User: The target is L-2-amino-thiazoline-4-carboxylic acid hydrolase, from Clostridia.
Target sequence: MKENNNNNAVETMAELMALLYYHLTKVMIEDYGEDAKNTIKKAIYNFGLERGKNIAKKVIENGEQLTIENLDKYYDMPISSAWKGKSEYINGEKRGFLESCAFAKVWIEKNWQEIGRLYCEVDPAIREGYNPDIIYKSLKNVLEGYDCCESLTKYRA
Starting binder, a 78-residue minibinder: DKYREKLKELLKEFEEALEEKKKELPEEKKIKYERLKDRGEIAYLRGLNKAIENKGDLDKIKKVFYEKFEKEYKEFKQ

The predicted pose of the binder on its target:
Amino acid sequence: MKENNNNNAVETMAELMALLYYHLTKVMIEDYGEDAKNTIKKAIYNFGLERGKNIAKKVIENGEQLTIENLDKYYDMPISSAWKGKSEYINGEKRGFLESCAFAKVWIEKNWQEIGRLYCEVDPAIREGYNPDIIYKSLKNVLEGYDCCESLTKYRA
Amino acid sequence: DKYREKLKELLKEFEEALEEKKKELPEEKKIKYERLKDRGEIAYLRGLNKAIENKGDLDKIKKVFYEKFEKEYKEFKQ
Repeated sequence: MKENNNNNAVETMAELMALLYYHLTKVMIEDYGEDAKNTIKKAIYNFGLERGKNIAKKVIENGEQLTIENLDKYYDMPISSAWKGKSEYINGEKRGFLESCAFAKVWIEKNWQEIGRLYCEVDPAIREGYNPDIIYKSLKNVLEGYDCCESLTKYRA
Repeated sequence: DKYREKLKELLKEFEEALEEKKKELPEEKKIKYERLKDRGEIAYLRGLNKAIENKGDLDKIKKVFYEKFEKEYKEFKQ
């Protein structure tokens, strides 16, 4: 089916991205030791900050507010089976549930959970770049041994 | 509408202004300037967001954030 072909393409590219991250971070740690973790974190932070800023620009250009809902509406990644999950609002806060993640699948196969987990910090960085009044918290993560990823997105008190 | 077109114009003008500031810097400072630029853009977007809530004065937002960025840029340049 054509819809399945598009999902396969996104999943394939996501798996290649995760594999590239694995090989880049592996060599960085092999060559520079544990100090490389701080450099990896900085790269992920800058990546998330830029993505969040670019999403915010689209929202503002359309004369809309930098809300949690508009972060989803203008997000820079397509909806696909590479990240199977759902979300719901509870008392104005967004609770996200992700039952499968194409990135995590690759890193678990490579026994790369610790360094793969560092990549997940892209999500709070995206929120910081988008609207610093929005907080993202990881409640559960498959790279930490949970059976799903669970997150909370809310406005700062 | 005209308000939305003004927002697009303001964003483009700010980005261009920040890129022109980069050209004034010695090469060794240009990499670090990207962080200052990102922070300035994020602050500007936040200010515009607040103005959009009640169709506030966009020229006032522009003036405030250009002055704020210029001060931070002078400190960065030292």
Nobody has made or tested any of these binders; the structures and the effects on binding are all computed. Take the starting design as the running best. L45 and R46 are neighbours on the binder's helix 2. Is the L45I/R46D variant worse at binding than the running best?

Expert: Yes, it is predicted to be far worse, so the running best stays. In the starting design, binder L45 packs on target A56, K57 and I60, while binder R46 forms a salt bridge with target D133. The variant has no reliable modelled interface to compare. R46D puts a negative charge where a positive one faced an acid, which probably hurts, but the pair was changed together and the blame can't be divided.

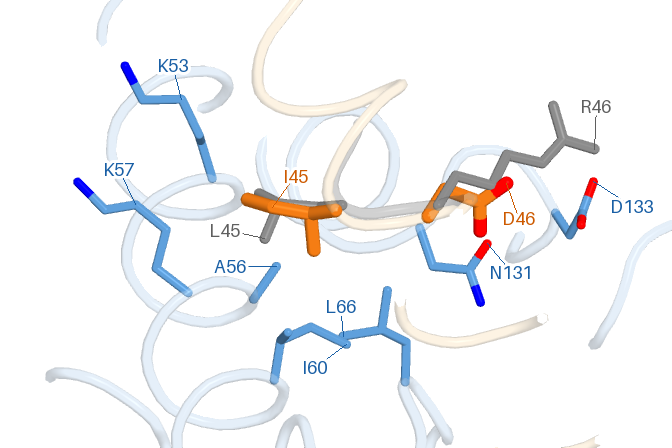
L45I/R46D laid onto the earlier pose, with the old side chains gray, the new ones orange and target residues including A56, K57, I60 and D133 blue. Only one of the repeated predictions is pictured each time, with dashes for its possible hydrogen bonds; the text goes by what most predictions agree on, which may be fewer bonds.

User: Next, L7F, on the binder's helix 1. Is binding lost with this mutation?

Expert: Yes, the model expects a large loss. L7 makes only slight contact with target I60 and G63, so the old contacts alone wouldn't suggest such sensitivity. With F7, the prediction no longer settles on a trustworthy complex. Phenylalanine is bulkier than leucine, and one inference is that there is little spare room here.

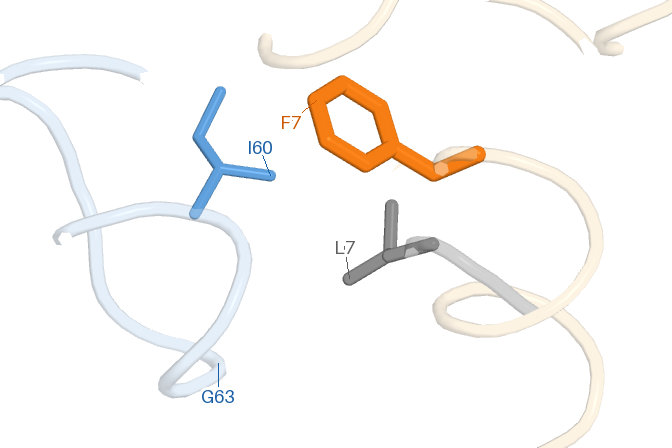
L7F beside target I60 and G63.

User: Back to helix 2, still working from the starting design. What's the verdict on I42W?

Expert: Unfavourable, with weaker predicted binding. Binder I42 packs on target L49, K53, G129 and P132. W42 still packs on L49 and K53, and its side chain gains a hydrogen bond to the backbone of G129, but the packing on P132 goes. Nearby, binder R39 loses its hydrogen bond to target Y45 and its salt bridge with target E128, and binder E41 no longer packs on target K53. The larger side chain probably disturbs its surroundings more than its new hydrogen bond repays.

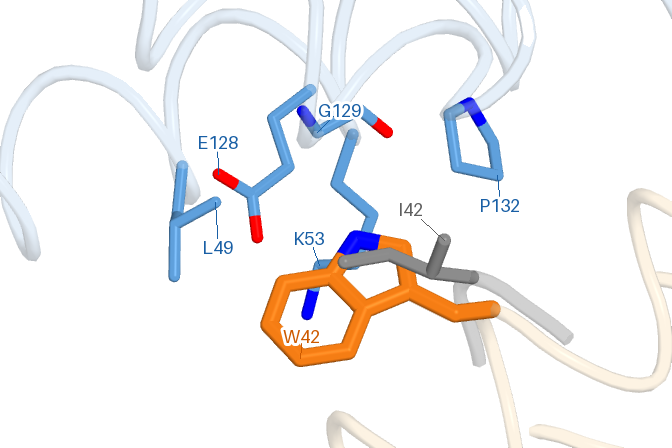
I42W among target L49, K53, E128, G129 and P132.

User: Now L45 by itself, changed to lysine. Is the L45K variant worse at binding than the running best?

Expert: Yes, far worse by prediction. L45 lies against target A56, K57 and I60, a mostly greasy patch with a lysine at its edge. K45 leaves no dependable modelled interface. The likely problem is charge: lysine is a poor match for A56 and I60, and it would repel the like-charged K57.

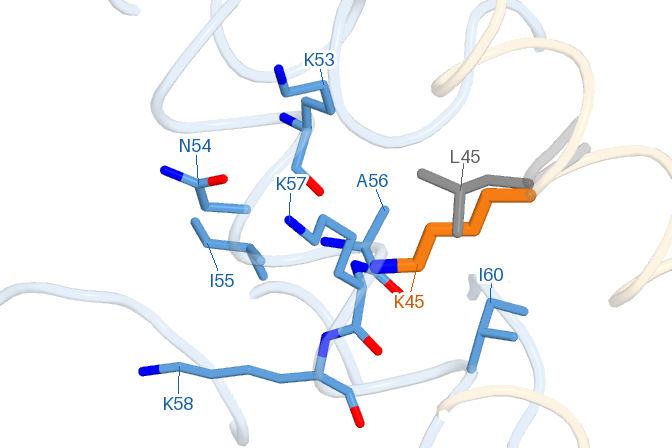
L45K laid onto the earlier pose, near target A56, K57 and I60.

User: Further along helix 2 is I52. Is binding lost with I52T?

Expert: Yes, a large decline is predicted. I52 packs on target I60 and G63, and with T52 the model can't place the binder with confidence. Threonine is smaller and more polar than isoleucine, so it probably offers I60 less hydrophobic contact.

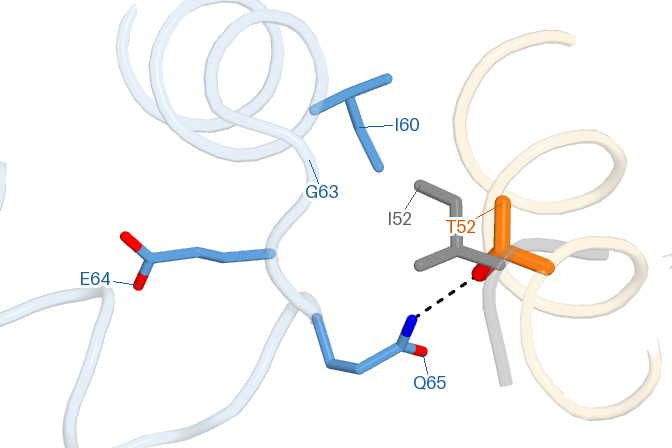
I52T near target I60, G63, E64 and Q65.

User: Then a pair spanning both helices: L11 on helix 1 becomes glutamine, and R46 on helix 2 becomes leucine. What's the verdict on L11Q/R46L?

Expert: Unfavourable, with far weaker predicted binding. Binder L11 packs on target I60 and E61, and binder R46 has its salt bridge with target D133. The variant yields no credible docked arrangement. L11Q swaps a hydrophobic side chain for a polar one, and R46L gives up a charge opposite an acid. Either could contribute, and this result doesn't separate them.

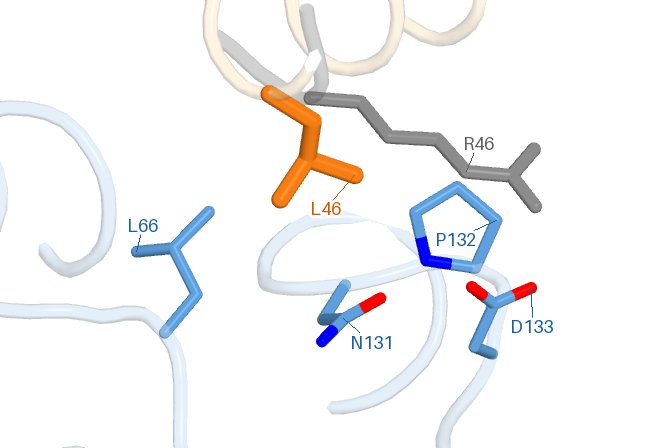
The R46L half of the pair, with target L66, N131, P132 and D133.

User: I42 again, this time with a smaller, more polar residue. Is the I42T variant worse at binding than the running best?

Expert: Yes, and by a large margin in the predictions. I42 touches four target residues: L49, K53, G129 and P132. Once it is T42, no interface is modelled with confidence. Threonine has less hydrophobic surface to offer L49 and P132, which is a plausible reason for the fall.

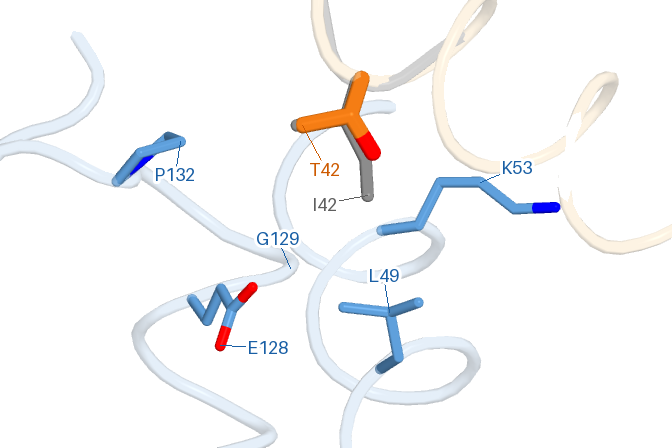
I42T laid onto the earlier pose, near target L49, K53, G129 and P132.

User: And asparagine at position 52: is binding lost with I52N?

Expert: Yes, binding is predicted to drop steeply. I52's packing on target I60 and G63 has no confident replacement, because the model is unsure how this variant docks at all. Asparagine is strongly polar, and that probably suits a place beside I60 badly.

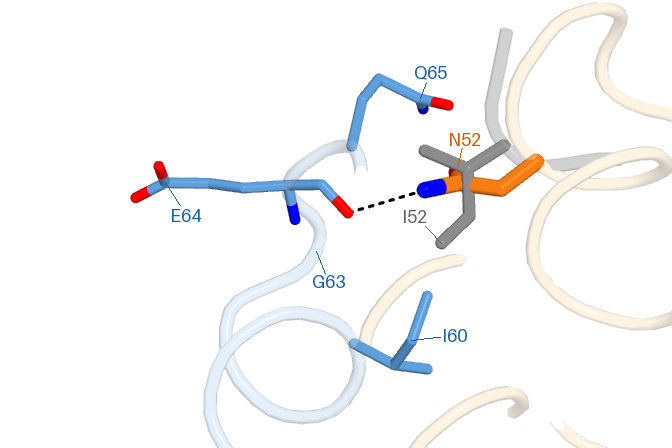
I52N near target I60, G63, E64 and Q65.

User: Next, two mutations on different helices, L11I on helix 1 and E53A on helix 2. What's the verdict on L11I/E53A?

Expert: Favourable: predicted binding improves, and this variant becomes the running best. Binder L11 packs on target I60 and E61; I11 packs on K57 and I60 instead. Binder residue 53 only grazes target Q65 both before and after. Elsewhere, binder N49 adds a side-chain hydrogen bond to Q65. I11 stays hydrophobic against I60, which fits, but the gain belongs to the pair, and neither mutation can claim it alone.

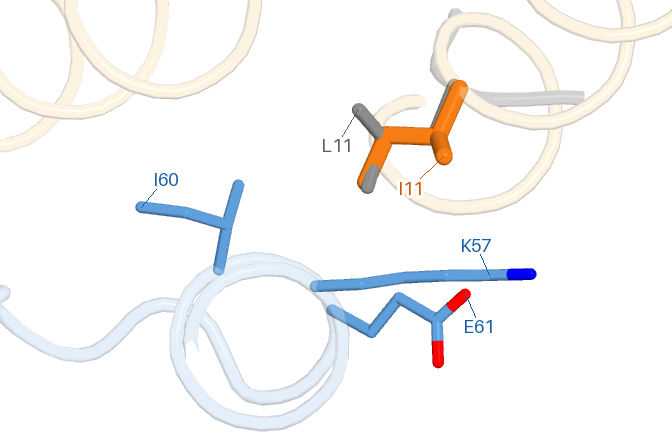
The L11I half of the pair, with target K57, I60 and E61.

User: So I11 and A53 are carried forward. On that background, E15 on helix 1 becomes tyrosine and I52 becomes histidine. Is the E15Y/I52H variant worse at binding than the running best?

Expert: Yes, far worse by prediction, even with several new contacts. Binder E15 has a salt bridge with target K57; Y15 only packs on it. H52 forms side-chain hydrogen bonds to target Q65 and to the backbone of G63, and packs on G63 and E64, but I52's packing on I60 is gone. R4 and L7 of the binder gain packing on G63 and I60. Against that, R39 loses its links to Y45 and E128, and L45 no longer packs on A56. Polar contacts may not repay the lost hydrophobic one, though the two mutations can't be told apart.

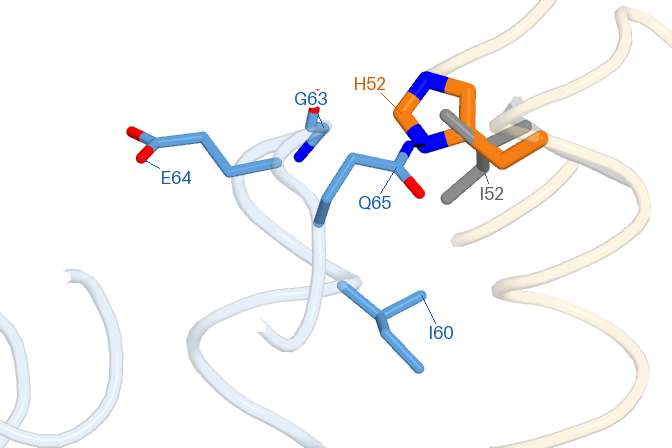
The I52H half of the pair, with target I60, G63, E64 and Q65.

User: E15 alone, then, shortened but still acidic. Is binding lost with E15D?

Expert: No, it's predicted to be about the same, and the running best is kept as it was. E15's salt bridge with target K57 fades to a slight contact with D15, whose side chain is shorter. Since the prediction hardly moves, that salt bridge probably contributes little by itself.

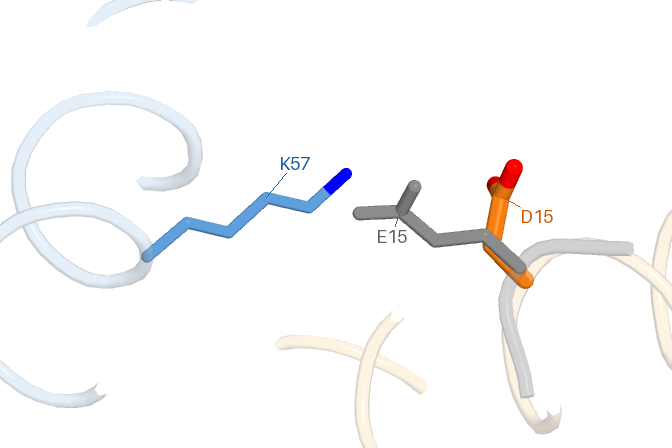
E15D beside target K57.

User: Back to position 7, now with a positive charge. What's the verdict on L7R?

Expert: Unfavourable, with a large predicted loss. L7 has only light contact with target I60 and G63, yet R7 leaves the complex without a convincing model. Arginine is long and charged, so it is probably a poor stand-in for leucine near I60. The sparse contacts don't fully explain why the effect is so big.

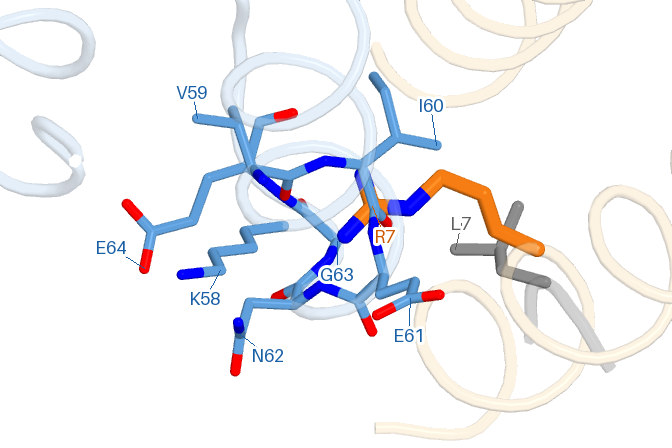
L7R laid onto the earlier pose, near target I60, E61, N62, G63 and E64.

User: Another cross-helix pair: K8 on helix 1 becomes asparagine and N49 on helix 2 becomes leucine. Is the K8N/N49L variant worse at binding than the running best?

Expert: Yes, much worse in the predictions. Binder K8 packs on target E61. N49 does far more: it packs on I60, Q65 and L66, its backbone hydrogen-bonds to Q65, and its side chain hydrogen-bonds to Q65 and to the backbone of L66. The variant has no dependable pose. Leucine can't make those side-chain hydrogen bonds, a likely factor, but K8N may contribute too.

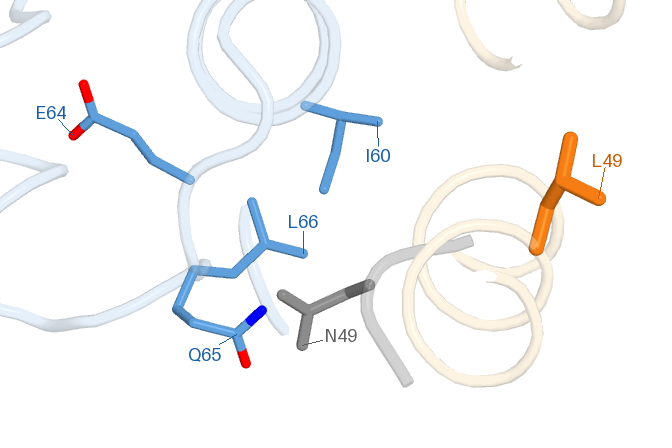
The N49L half of the pair laid onto the earlier pose, near target I60, E64, Q65 and L66.

User: Now L7 to glutamine together with L45 to phenylalanine. Is binding lost with L7Q/L45F?

Expert: Yes, a severe loss is predicted. Binder L45 packs on target A56, K57 and I60, while L7 touches I60 and G63 only lightly. The prediction gives no interface worth reading for the pair. One mutation brings polarity and the other brings bulk to a hydrophobic spot; either may be at fault, or both.

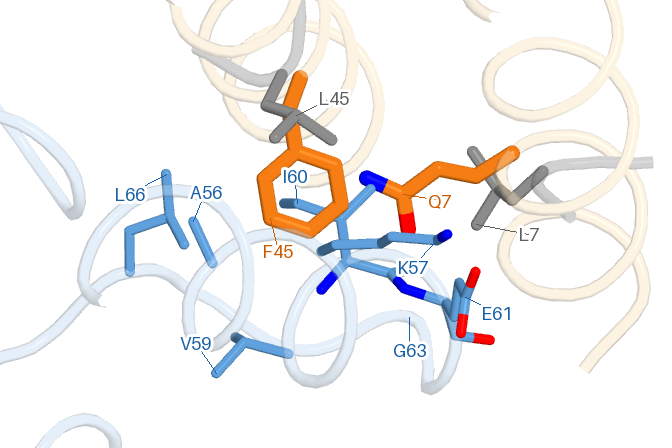
L7Q/L45F laid onto the earlier pose, near target A56, K57, I60 and G63.

User: Next, I42 becomes glutamine while A53 goes back to the starting glutamate. What's the verdict on I42Q/A53E?

Expert: Unfavourable: binding is predicted to be weaker. I42's packing on target L49, K53, G129 and P132 shrinks to slight contact between Q42 and K53 and G129. E53 now packs on target Q65, and I11 adds packing on E61. However, R39 loses both its partners, Y45 and E128, and N49 loses its side-chain hydrogen bond to Q65. Polar glutamine probably replaces isoleucine poorly, but the share due to A53E is unknown.

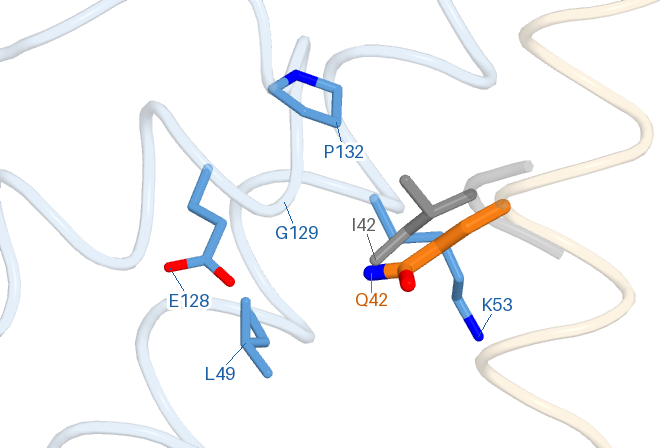
The I42Q half of the pair, with target L49, K53, E128, G129 and P132.

User: L7F was tried on the starting design. On the current background, with I11 and A53, is the L7F variant worse at binding than the running best?

Expert: Yes, again far worse by prediction, but this time there are contacts to read. F7 packs on target K57, I60 and E61, more than L7 ever touched. N49's side chain gains a hydrogen bond to the backbone of E64, and R4 shifts its packing from N62 to E61. The cost is that I11 no longer packs on I60, nor I42 on L49. The bulkier ring probably gains its own contacts at its neighbours' expense.

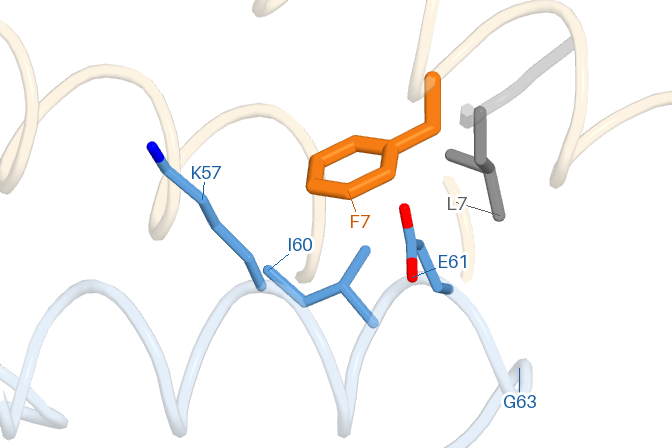
L7F on the newer background, with target K57, I60, E61 and G63.

User: R46 has so far changed only alongside other residues. Is binding lost with R46M alone?

Expert: No, it's predicted to be gained, and R46M joins I11 and A53 in the running best. The binder's salt bridge with target D133 disappears, and M46 packs on target N131 and P132 instead. Methionine is uncharged and hydrophobic, so contact with P132 probably outweighs the lost charge pairing.

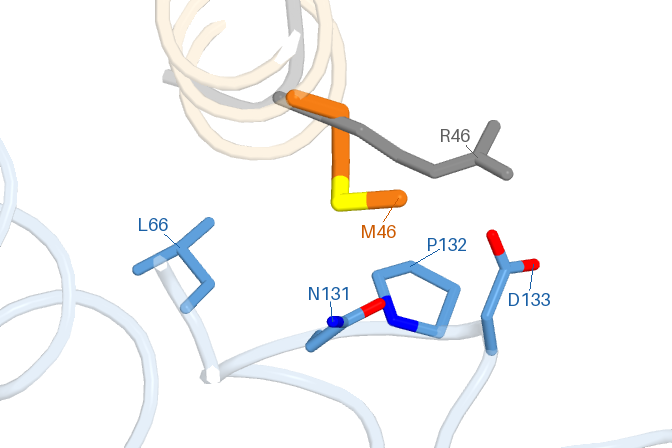
R46M among target L66, N131, P132 and D133.

User: With M46 in place, threonine returns at position 52. What's the verdict on I52T now?

Expert: Unfavourable, with a large predicted drop, as on the starting design. T52 does form a hydrogen bond to target Q65, but I52's packing on I60 and G63 is lost. Binder L45 also stops packing on A56, and L48 on I60. One added hydrogen bond probably can't make up for so much missing hydrophobic contact.

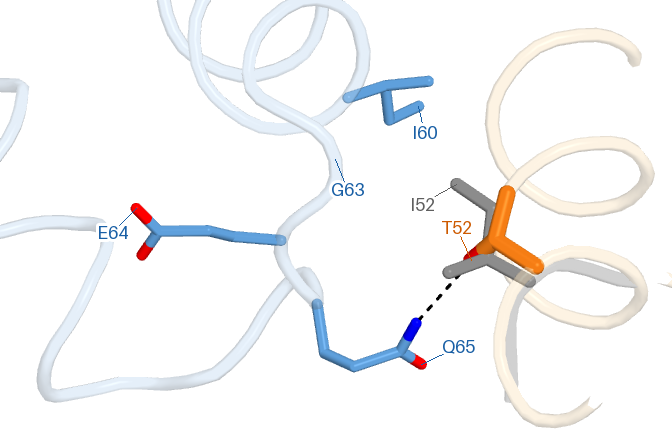
I52T on the newer background, with target I60, G63, E64 and Q65.

User: And L45I without a partner: is this variant worse at binding than the running best?

Expert: Yes, it's predicted to be worse, though not drastically. I45 packs on the same target residues as L45 did, A56, K57 and I60, so the contacts don't explain the decline. The two side chains are equally greasy but differently shaped, and shape may matter here.

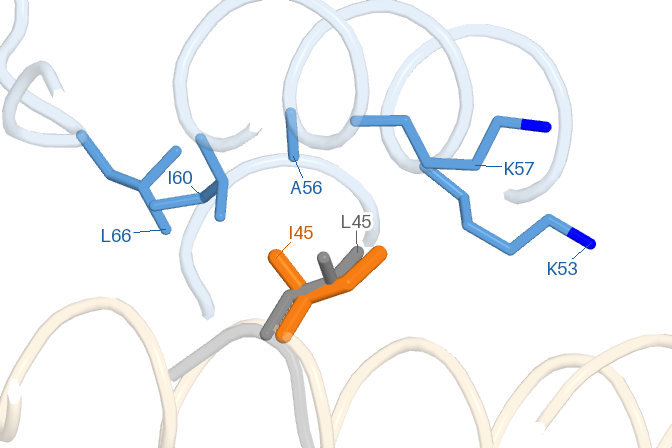
L45I with target A56, K57 and I60.

User: Which design ends up best overall?

Expert: The one carrying L11I/E53A/R46M, which is predicted to bind far better than the starting design.
Final sequence: DKYREKLKELIKEFEEALEEKKKELPEEKKIKYERLKDRGEIAYLMGLNKAIANKGDLDKIKKVFYEKFEKEYKEFKQ

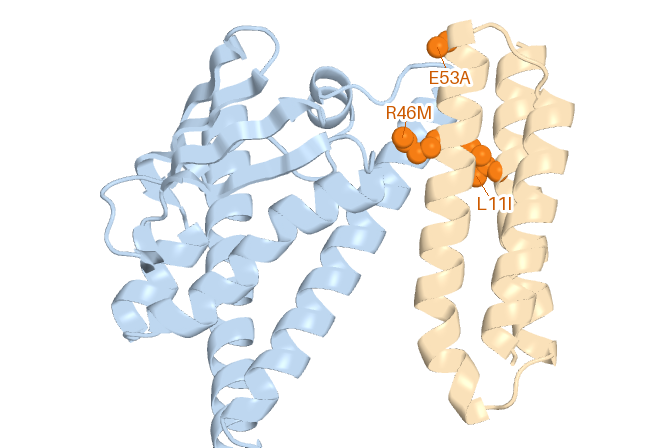
The whole final complex, with the target in pale blue, the binder in pale orange and the side chains that differ from the start as orange spheres.

User: What does this target want from a binder, then?

Expert: The predictions favor a hydrophobic core on helix 2. Position 42 does best as isoleucine, against target L49, K53, G129 and P132: tryptophan and threonine both lower predicted binding, as does glutamine when paired with A53E. Position 45 favors leucine over lysine and, more mildly, over isoleucine. Position 52 favors isoleucine beside I60 and G63; threonine and asparagine fare far worse, and so does histidine when paired with E15Y, even where new hydrogen bonds form.

On helix 1, position 7 favors leucine despite its light contacts, with phenylalanine and arginine both strongly disfavored. Position 11 appears to suit isoleucine against K57 and I60, though that gain came together with E53A.

At position 46, methionine packing on N131 and P132 is preferred to arginine paired with D133. Leucine and aspartate there were only seen in failing pairs, so they remain unresolved.

Polar contacts frame this core. N49 hydrogen-bonds with Q65 and L66 and is probably worth keeping, though its only replacement came with K8N. Binder acids D38 and E41 pair with target K53, and R39 pairs with E128. Near K57, glutamate and aspartate at position 15 are predicted to do equally well.

What to avoid, then, is polarity or charge at the core positions 42, 45 and 52, and extra bulk at 7 and 42. A new contact is no guarantee of a gain: several variants made them and were still predicted to bind worse, often as neighbouring contacts were lost.